The target was a HicB family antitoxin of a type II toxin-antitoxin system from Cyanophyceae, possibly a single domain of it: MKKNQQFTAIIEREGDGYVSLCPELDIASQGDTVEQAKNNLIEALELFFEVADPLEVQNRLRTEVFVTRVEVSVG

The starting binder was a nanobody, numbered sequentially along its chain: QVQLVESGGGLVQAGGSLRLSCAASGFTGSIIDDWWYRQAPGKEREWVAAIVTRTGRTWYADSVKGRFTISRDNAKNTVYLQMNSLKPEDTAVYYCNVLAYDDSGKLSNYWGQGTQVTVSA

Backbone model:
């Protein structure tokens, strides 16, 4: 049985749509809206785990991902 | 009609090399990931290698690291497995698997039929 796990979703506009990325596993998806891009990424992750061997997950997983904002001086 | 066709298997002596190919035909949707798996008789299927279409990053099972190389030709929609320094323990049916969107936007895993690799001592 699979357990619920939390992953990072980074979503950004690209053209007229959106791309979504899970940096922990380097899996990406896309959608026409932010919500669609998020939901499609969730589906991609769930299907990945249906086929992924635990050893592949262990080798692929980035165990800590931090997302923050920084302030810089610009001209 | 979407097809995945593996090729390149065969009989080889230990220490030899083989290059497996998995050609995706009839498929125009977005491919997300490509994998190679293998299954020896009476054993569970074993993951071998993965490659991410978007970034080209690769990962390998410890048992093949340094000997096998996965690669992808996006123009031909084909994934390869270069197998060097083959050992009898590498004997198995090798399968490719892809996670991909079809043209209607539905996400599916696609599996090939497999190609036999036999490594003699």
């Amino acid at each position: 049985m699979k357990k619920n796990q939390q992953f990072t979703a980074i979503i950004e506009r690209e053209g007229d749509g959106y791309v979504s990325l899970c940096p922990e596993l380097d899996i990406a998806s896309q959608g026409d809206t932010v919500e669609q891009a998020k939901n499609n990424l969730i589906e991609a992750l769930e299907l990945f785990f249906e086929v992924a061997d635990p050893l592949e997950v262990q080798n692929r997983l980035r165990t800590e991902v931090f997302v923050t904002r920084v302030e810089v001086s610009v001209g | 009609q979407v097809q995945l066709v593996e090729s390149g298997g065969g009989l080889v002596q230990a220490g030899g090399s083989l290059r497996l190919s998995c050609a995706a035909s009839g498929f125009t949707g977005s491919i997300i990931d490509d994998w190679w798996y293998r299954q020896a008789p009476g054993k569970e299927r074993e993951w071998v290698a993965a490659i991410v279409t978007r970034t080209g990053r690769t990962w390998y099972a410890d048992s093949v690291k340094g000997r096998f190389t996965i690669s992808r030709d996006n123009a031909k929609n084909t994934v390869y497995l270069q197998m060097n320094s083959l050992k009898p323990e590498d004997t198995a049916v090798y399968y490719c698997n892809v996670l991909a969107y079809d043209d209607s936007g539905k996400l599916s895993n696609y599996w090939g039929q497999g190609t036999q690799v036999t490594v003699s001592a």

Nothing was measured in a lab, so every structure and outcome below is a computed prediction.

## Mutant 1: Tyr101 to Ile

As I read the prediction, Tyr101 to Ile in the binder's CDR3 was a loss for binding. The tyrosine had hydrogen-bonded to Ser29 on a target strand, which isoleucine's hydrocarbon side chain cannot do. That may explain the loss, though the mutant could not be placed reliably. The starting design remained the parent sequence.

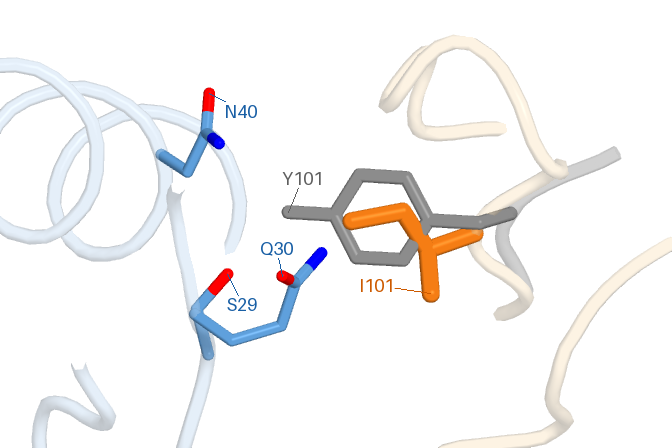
Tyr101 to Ile overlaid on the parent pose near Ser29, Gln30 and Asn40, with the old side chain gray, the new one orange and target residues blue. Here and below, any dashes link polar atoms that lie close in one sampled model; the text counts only contacts that most of the models share.

## Mutant 2: Thr55 to Pro

With Thr55 to Pro in CDR2, the binder was expected to bind less avidly. Threonine had hydrogen-bonded to the target's Asp26. Proline has neither a hydroxyl nor a backbone NH to donate, and it constrains the loop. Either could have mattered, but the mutant's pose was too uncertain to tell.

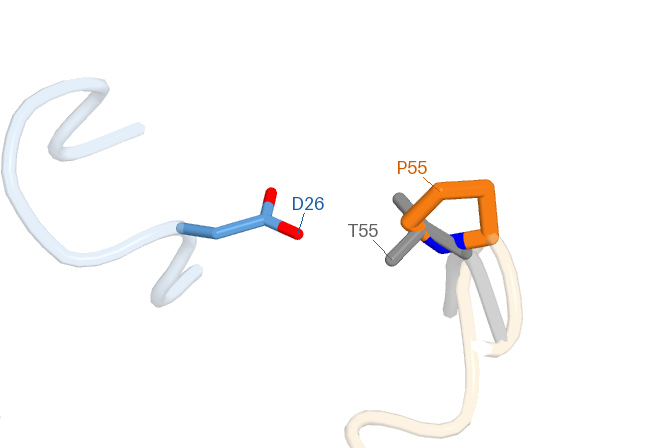
Thr55 to Pro overlaid on the parent pose beside target Asp26.

## Mutant 3: Trp59 to Glu

For Trp59 to Glu in CDR2, predicted affinity stayed about level with the parent sequence. The indole had rested against the target's helical Asn59 and Arg60. Glutamate might offset lost packing by attracting that arginine, but no dependable pose emerged to support the idea. Tryptophan was retained.

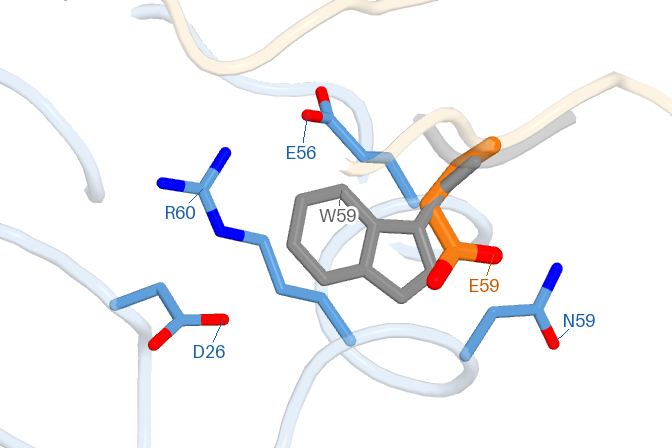
Trp59 to Glu with target Asp26, Glu56, Asn59 and Arg60.

## Mutant 4: Arg57 to Tyr

Upon changing Arg57 to Tyr in CDR2, the complex was predicted to form less readily. Arginine had made a salt bridge with the target's Asp26, while lying near its like-charged Arg62. Tyrosine would remove both attraction and repulsion, and the attraction perhaps counted for more. The mutant's own contacts were unresolved.

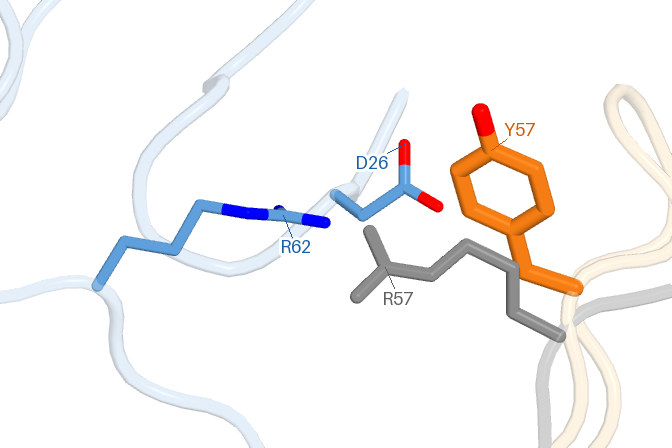
Arg57 to Tyr with target Asp26 and Arg62.

## Mutant 5: Leu99 to Lys

The computed effect of Leu99 to Lys in CDR3 was detrimental. Leucine had lain against Leu47 on a target helix. No trustworthy pose was obtained, but a charged amine would plausibly be costly to bury against that nonpolar surface.

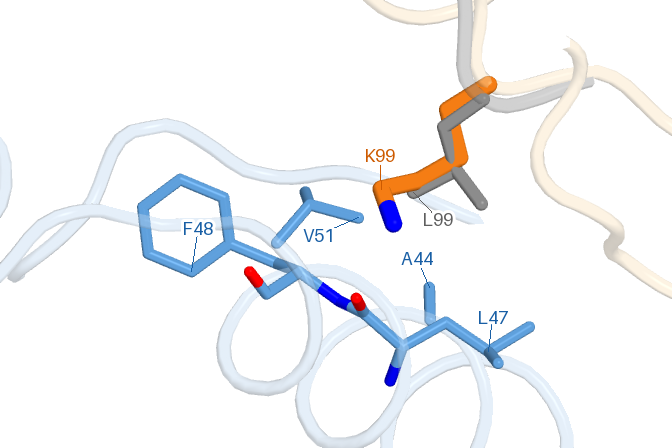
Leu99 to Lys overlaid on the parent pose near target Ala44, Leu47, Phe48 and Val51.

## Mutant 6: Leu107 to Asn

Leu107 to Asn in CDR3 came out as a large predicted gain for binding. Leucine had packed against the target's Glu43, Ala44 and Leu47. Asparagine gave up Leu47 but kept the other two, and hydrogen-bonded to the backbone of target Asn40 and, through both side chain and backbone, to Glu43. A short amide apparently suited this polar stretch of helix.

Elsewhere, binder Tyr37, Ala50 and Thr55 gained packing against target Val51, Glu56 and Asp26, respectively, while binder Arg57 lost its salt bridge. This mutant became the parent sequence.

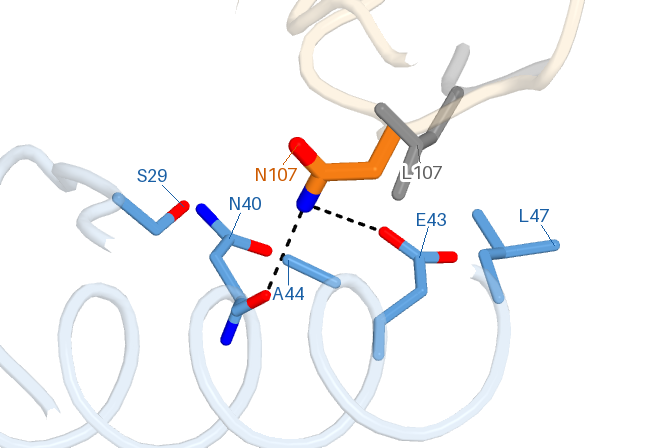
Leu107 to Asn with target Ser29, Asn40, Glu43, Ala44 and Leu47.

## Mutant 7: Gly105 to Asp

With Gly105 to Asp in CDR3, the binder was modelled as binding far less avidly. Glycine had only grazed the target's Asn40, and aspartate only grazed its Gln36, so the contacts did not explain the drop. The loop may need a backbone shape that glycine adopts most easily.

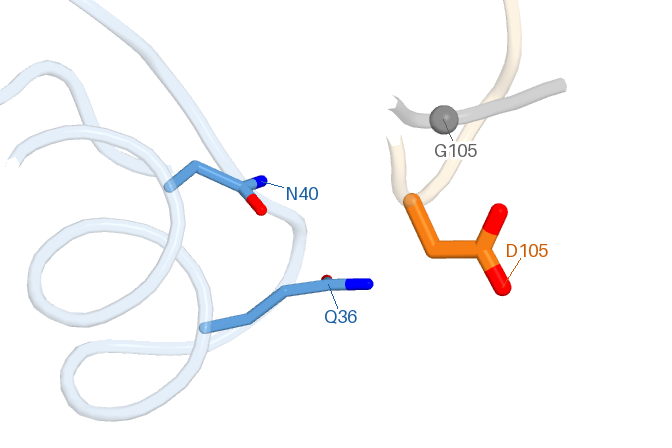
Gly105 to Asp with target Gln36 and Asn40.

## Mutant 8: Asn107 to Gln

For Asn107 to Gln in CDR3, predicted affinity declined from the parent sequence. Glutamine still hydrogen-bonded to target Glu43 and the Asn40 backbone and newly reached Ser29, but it lost the packing and backbone hydrogen bond with Glu43.

Binder Asn109 gained a hydrogen bond to the target's Leu47 backbone, while binder Tyr37, Trp59 and Tyr101 lost packing against target Val51, Glu56 and Asn40, respectively. The extra methylene seemed to disturb the wider fit, so asparagine stayed.

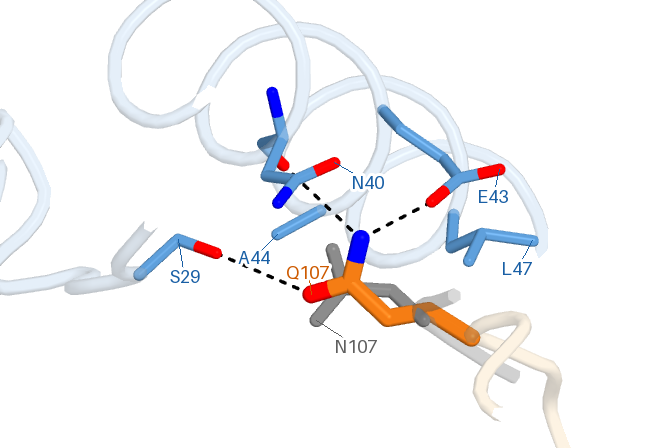
Asn107 to Gln with target Ser29, Asn40, Glu43, Ala44 and Leu47.

## Mutant 9: Trp35 to Tyr

Upon changing Trp35 to Tyr in CDR1, the complex was expected to form much less readily. Tryptophan had covered the target's Phe48 and Val51 while hydrogen-bonding to Glu56. Tyrosine's smaller ring and differently placed donor probably could not do both jobs, although its position was not established.

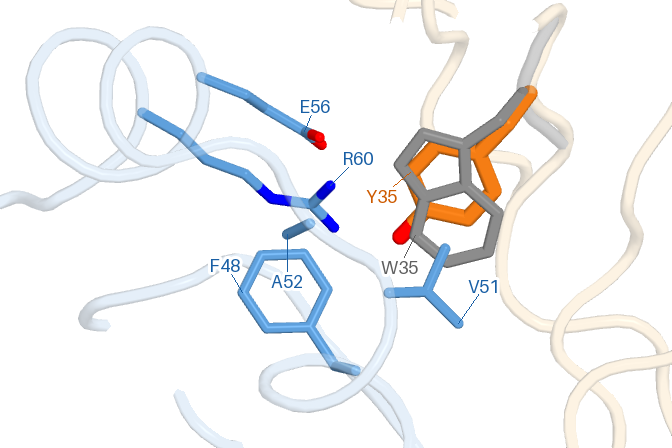
Trp35 to Tyr overlaid on the parent pose near target Phe48, Val51, Glu56 and Arg60.

## Mutant 10: Asp33 to Ala

The predicted effect of Asp33 to Ala in CDR1 was strongly detrimental. Aspartate had formed a salt bridge with the target's Arg60, despite sitting near its acidic Glu56. The mutant had no reliable pose, but alanine presumably left Arg60 without a polar partner here.

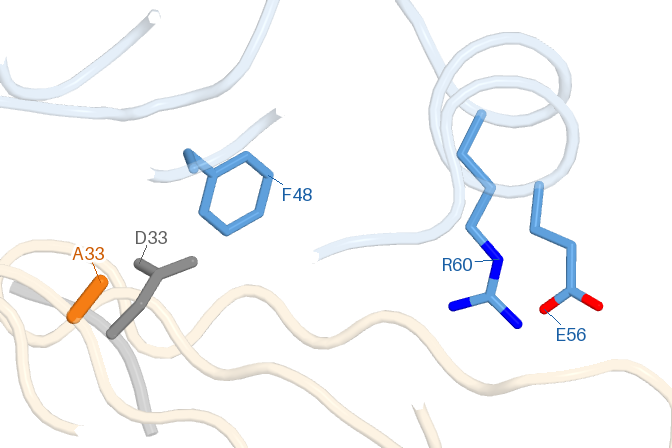
Asp33 to Ala with target Phe48, Glu56 and Arg60.

## Mutant 11: Leu99 to Tyr

I read Leu99 to Tyr in CDR3 as a large predicted loss for binding. In this parent sequence, leucine nestled among the target's Ala44, Leu47 and Phe48. Tyrosine's placement was uncertain. Together with the lysine mutant, this suggested a snug nonpolar site that disfavored longer side chains with polar tips.

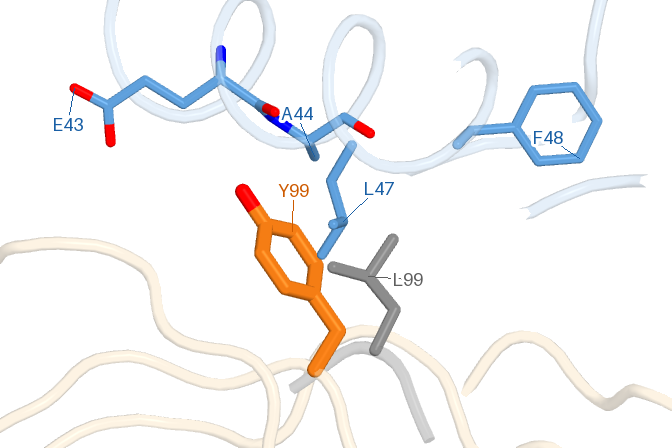
Leu99 to Tyr with target Glu43, Ala44, Leu47 and Phe48.

## Mutant 12: Arg57 to Lys

With Arg57 to Lys in CDR2, the binder was predicted to hold the target less tightly. Both residues sat near the target's Arg62, and neither bridged to Asp26 in these models. Binder Trp35 gained packing on target Glu56 as binder Trp59 lost it, Tyr101 shifted from target Asn40 to Ser29, and Val52 left target Asp26. Positive charge alone was apparently insufficient, but the contacts did not show why arginine was preferred.

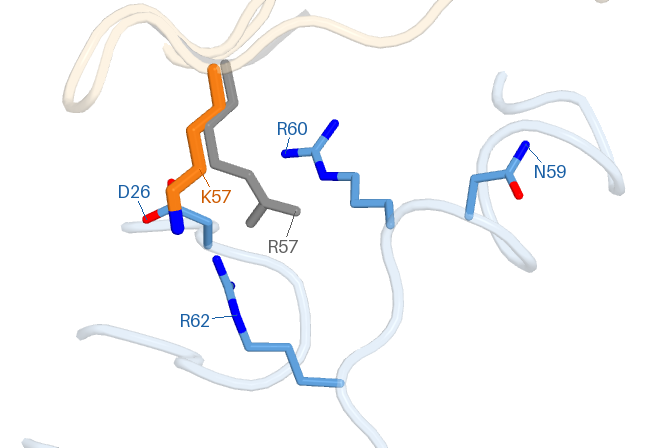
Arg57 to Lys with target Asp26, Asn59, Arg60 and Arg62.

## Mutant 13: Arg54 to His

For Arg54 to His in CDR2, computed affinity fell far below that of the parent sequence. Arginine had lain against the target's Leu21 and formed a salt bridge with Asp26. Histidine, shorter and mostly uncharged, probably could not reproduce that pairing, though the mutant yielded no convincing pose.

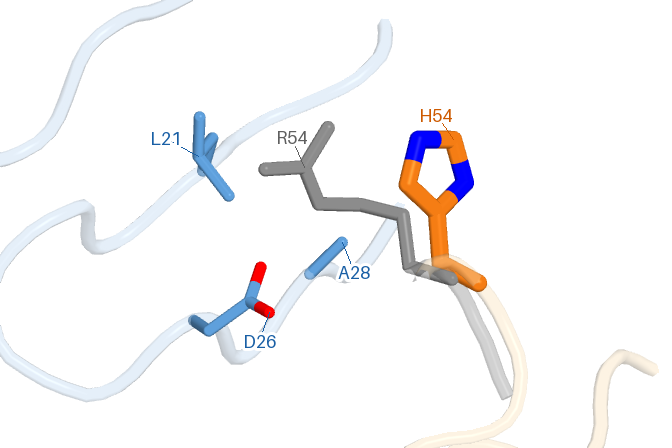
Arg54 to His overlaid on the parent pose near target Leu21, Asp26 and Ala28.

## Mutant 14: Gly105 to Ala

Upon changing Gly105 to Ala in CDR3, the modelled complex formed less readily. Where glycine had brushed the target's Asn40, alanine also brushed Gln36 and Glu43, and binder Leu99 lost contact with target Phe48. As even a methyl group carried a cost, the loop plausibly depended on glycine's small size or flexibility.

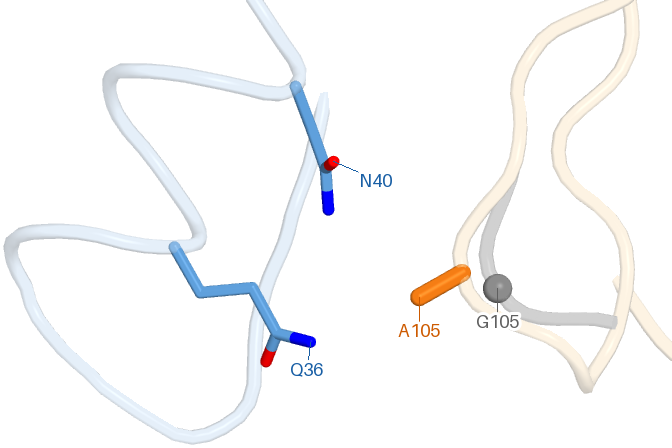
Gly105 to Ala with target Gln36 and Asn40.

## Mutant 15: Asn109 to Leu

The predicted effect of Asn109 to Leu in CDR3 was favorable. Asparagine had packed only against the target's Val51, whereas leucine reached Leu47 as well. Better coverage of this hydrophobic helix face seemed to outweigh the loss of binder Tyr37's packing on Val51. The substitution joined Asn107 in the parent sequence.

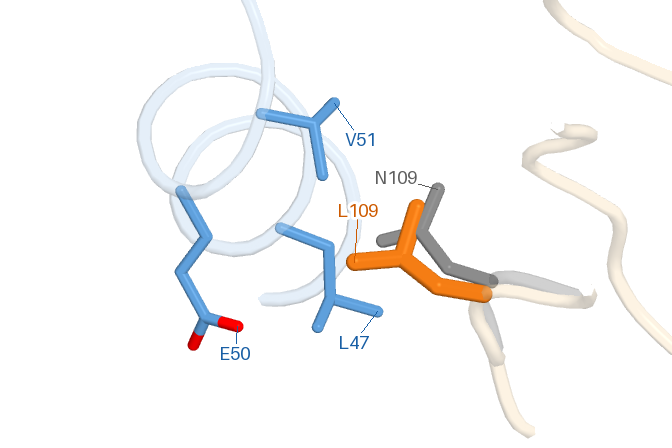
Asn109 to Leu with target Leu47, Glu50 and Val51.

## Mutant 16: Ile32 to Leu

Ile32 to Leu in CDR1 amounted to a large predicted loss for binding. Isoleucine had lightly touched the target's Ile27, Ala28 and Ala44, and leucine only Ala28. Binder Trp111 gained contact with target Val51, and binder Asp33 no longer lay close to target Glu56. These modest shifts hardly accounted for the drop, though isoleucine's branching near the backbone may have helped shape CDR1.

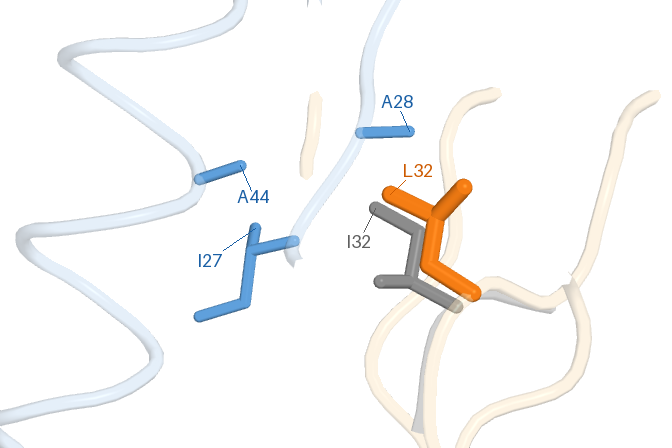
Ile32 to Leu with target Ile27, Ala28 and Ala44.

## Mutant 17: Asp33 to Asn

With Asp33 to Asn in CDR1, the binder was expected to bind more avidly. A hydrogen bond to the target's Arg60 replaced the salt bridge, and the like-charge pairing with target Glu56 disappeared. Given the alanine result, the position seemed to need a polar partner for Arg60 and to do better with a neutral one. The substitution was kept.

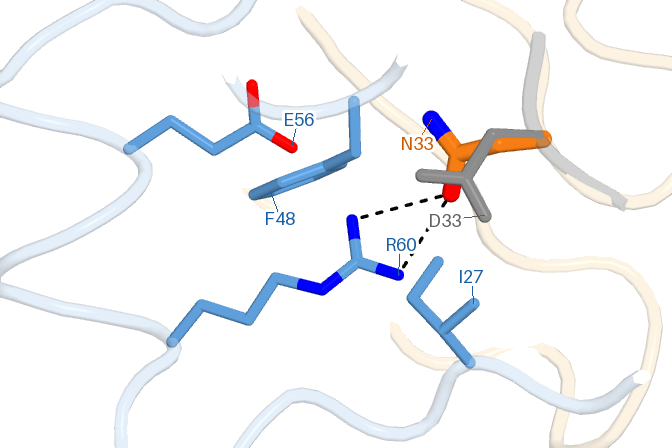
Asp33 to Asn with target Ile27, Phe48, Glu56 and Arg60.

## The resulting design

The best design carried Leu107 to Asn, Asn109 to Leu and Asp33 to Asn. It had a confidently modelled interface and was predicted to bind far better than the starting nanobody.

Its sequence was: QVQLVESGGGLVQAGGSLRLSCAASGFTGSIINDWWYRQAPGKEREWVAAIVTRTGRTWYADSVKGRFTISRDNAKNTVYLQMNSLKPEDTAVYYCNVLAYDDSGKNSLYWGQGTQVTVSA

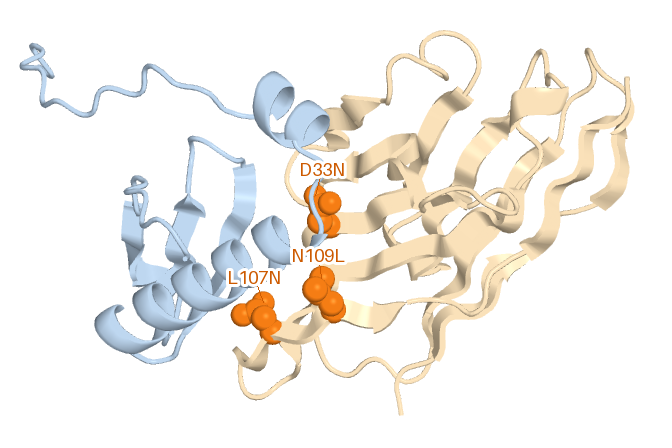
The whole final complex, with the target pale blue, the binder pale orange and the side chains that differ from the start as orange spheres.

## What the target wants

The predictions favored hydrophobic cover for the target's Leu47, Phe48 and Val51, supplied by leucines at binder positions 99 and 109 and by Trp35, which also hydrogen-bonded to target Glu56. Polar sites favored short, neutral amides: binder Asn107 for target Asn40 and Glu43, and binder Asn33 for target Arg60. The target's Asp26 was best served by binder Arg54, Thr55 and Arg57, all of which bonded to it in the final model.

Binder Tyr101 was preferred over isoleucine and ended up against target Gln30, while Trp59 was possibly replaceable. The framework's Tyr37 and Trp47 also contacted the target but were never varied.

In the binder, the predictions argued against long, polar-tipped side chains at 99, any side chain tried at 105, and loss of the hydrogen-bonding group at 33 or 55. They also disfavored seemingly conservative swaps: Ile32 to Leu, Trp35 to Tyr, Arg54 to His, Arg57 to Lys and Asn107 to Gln.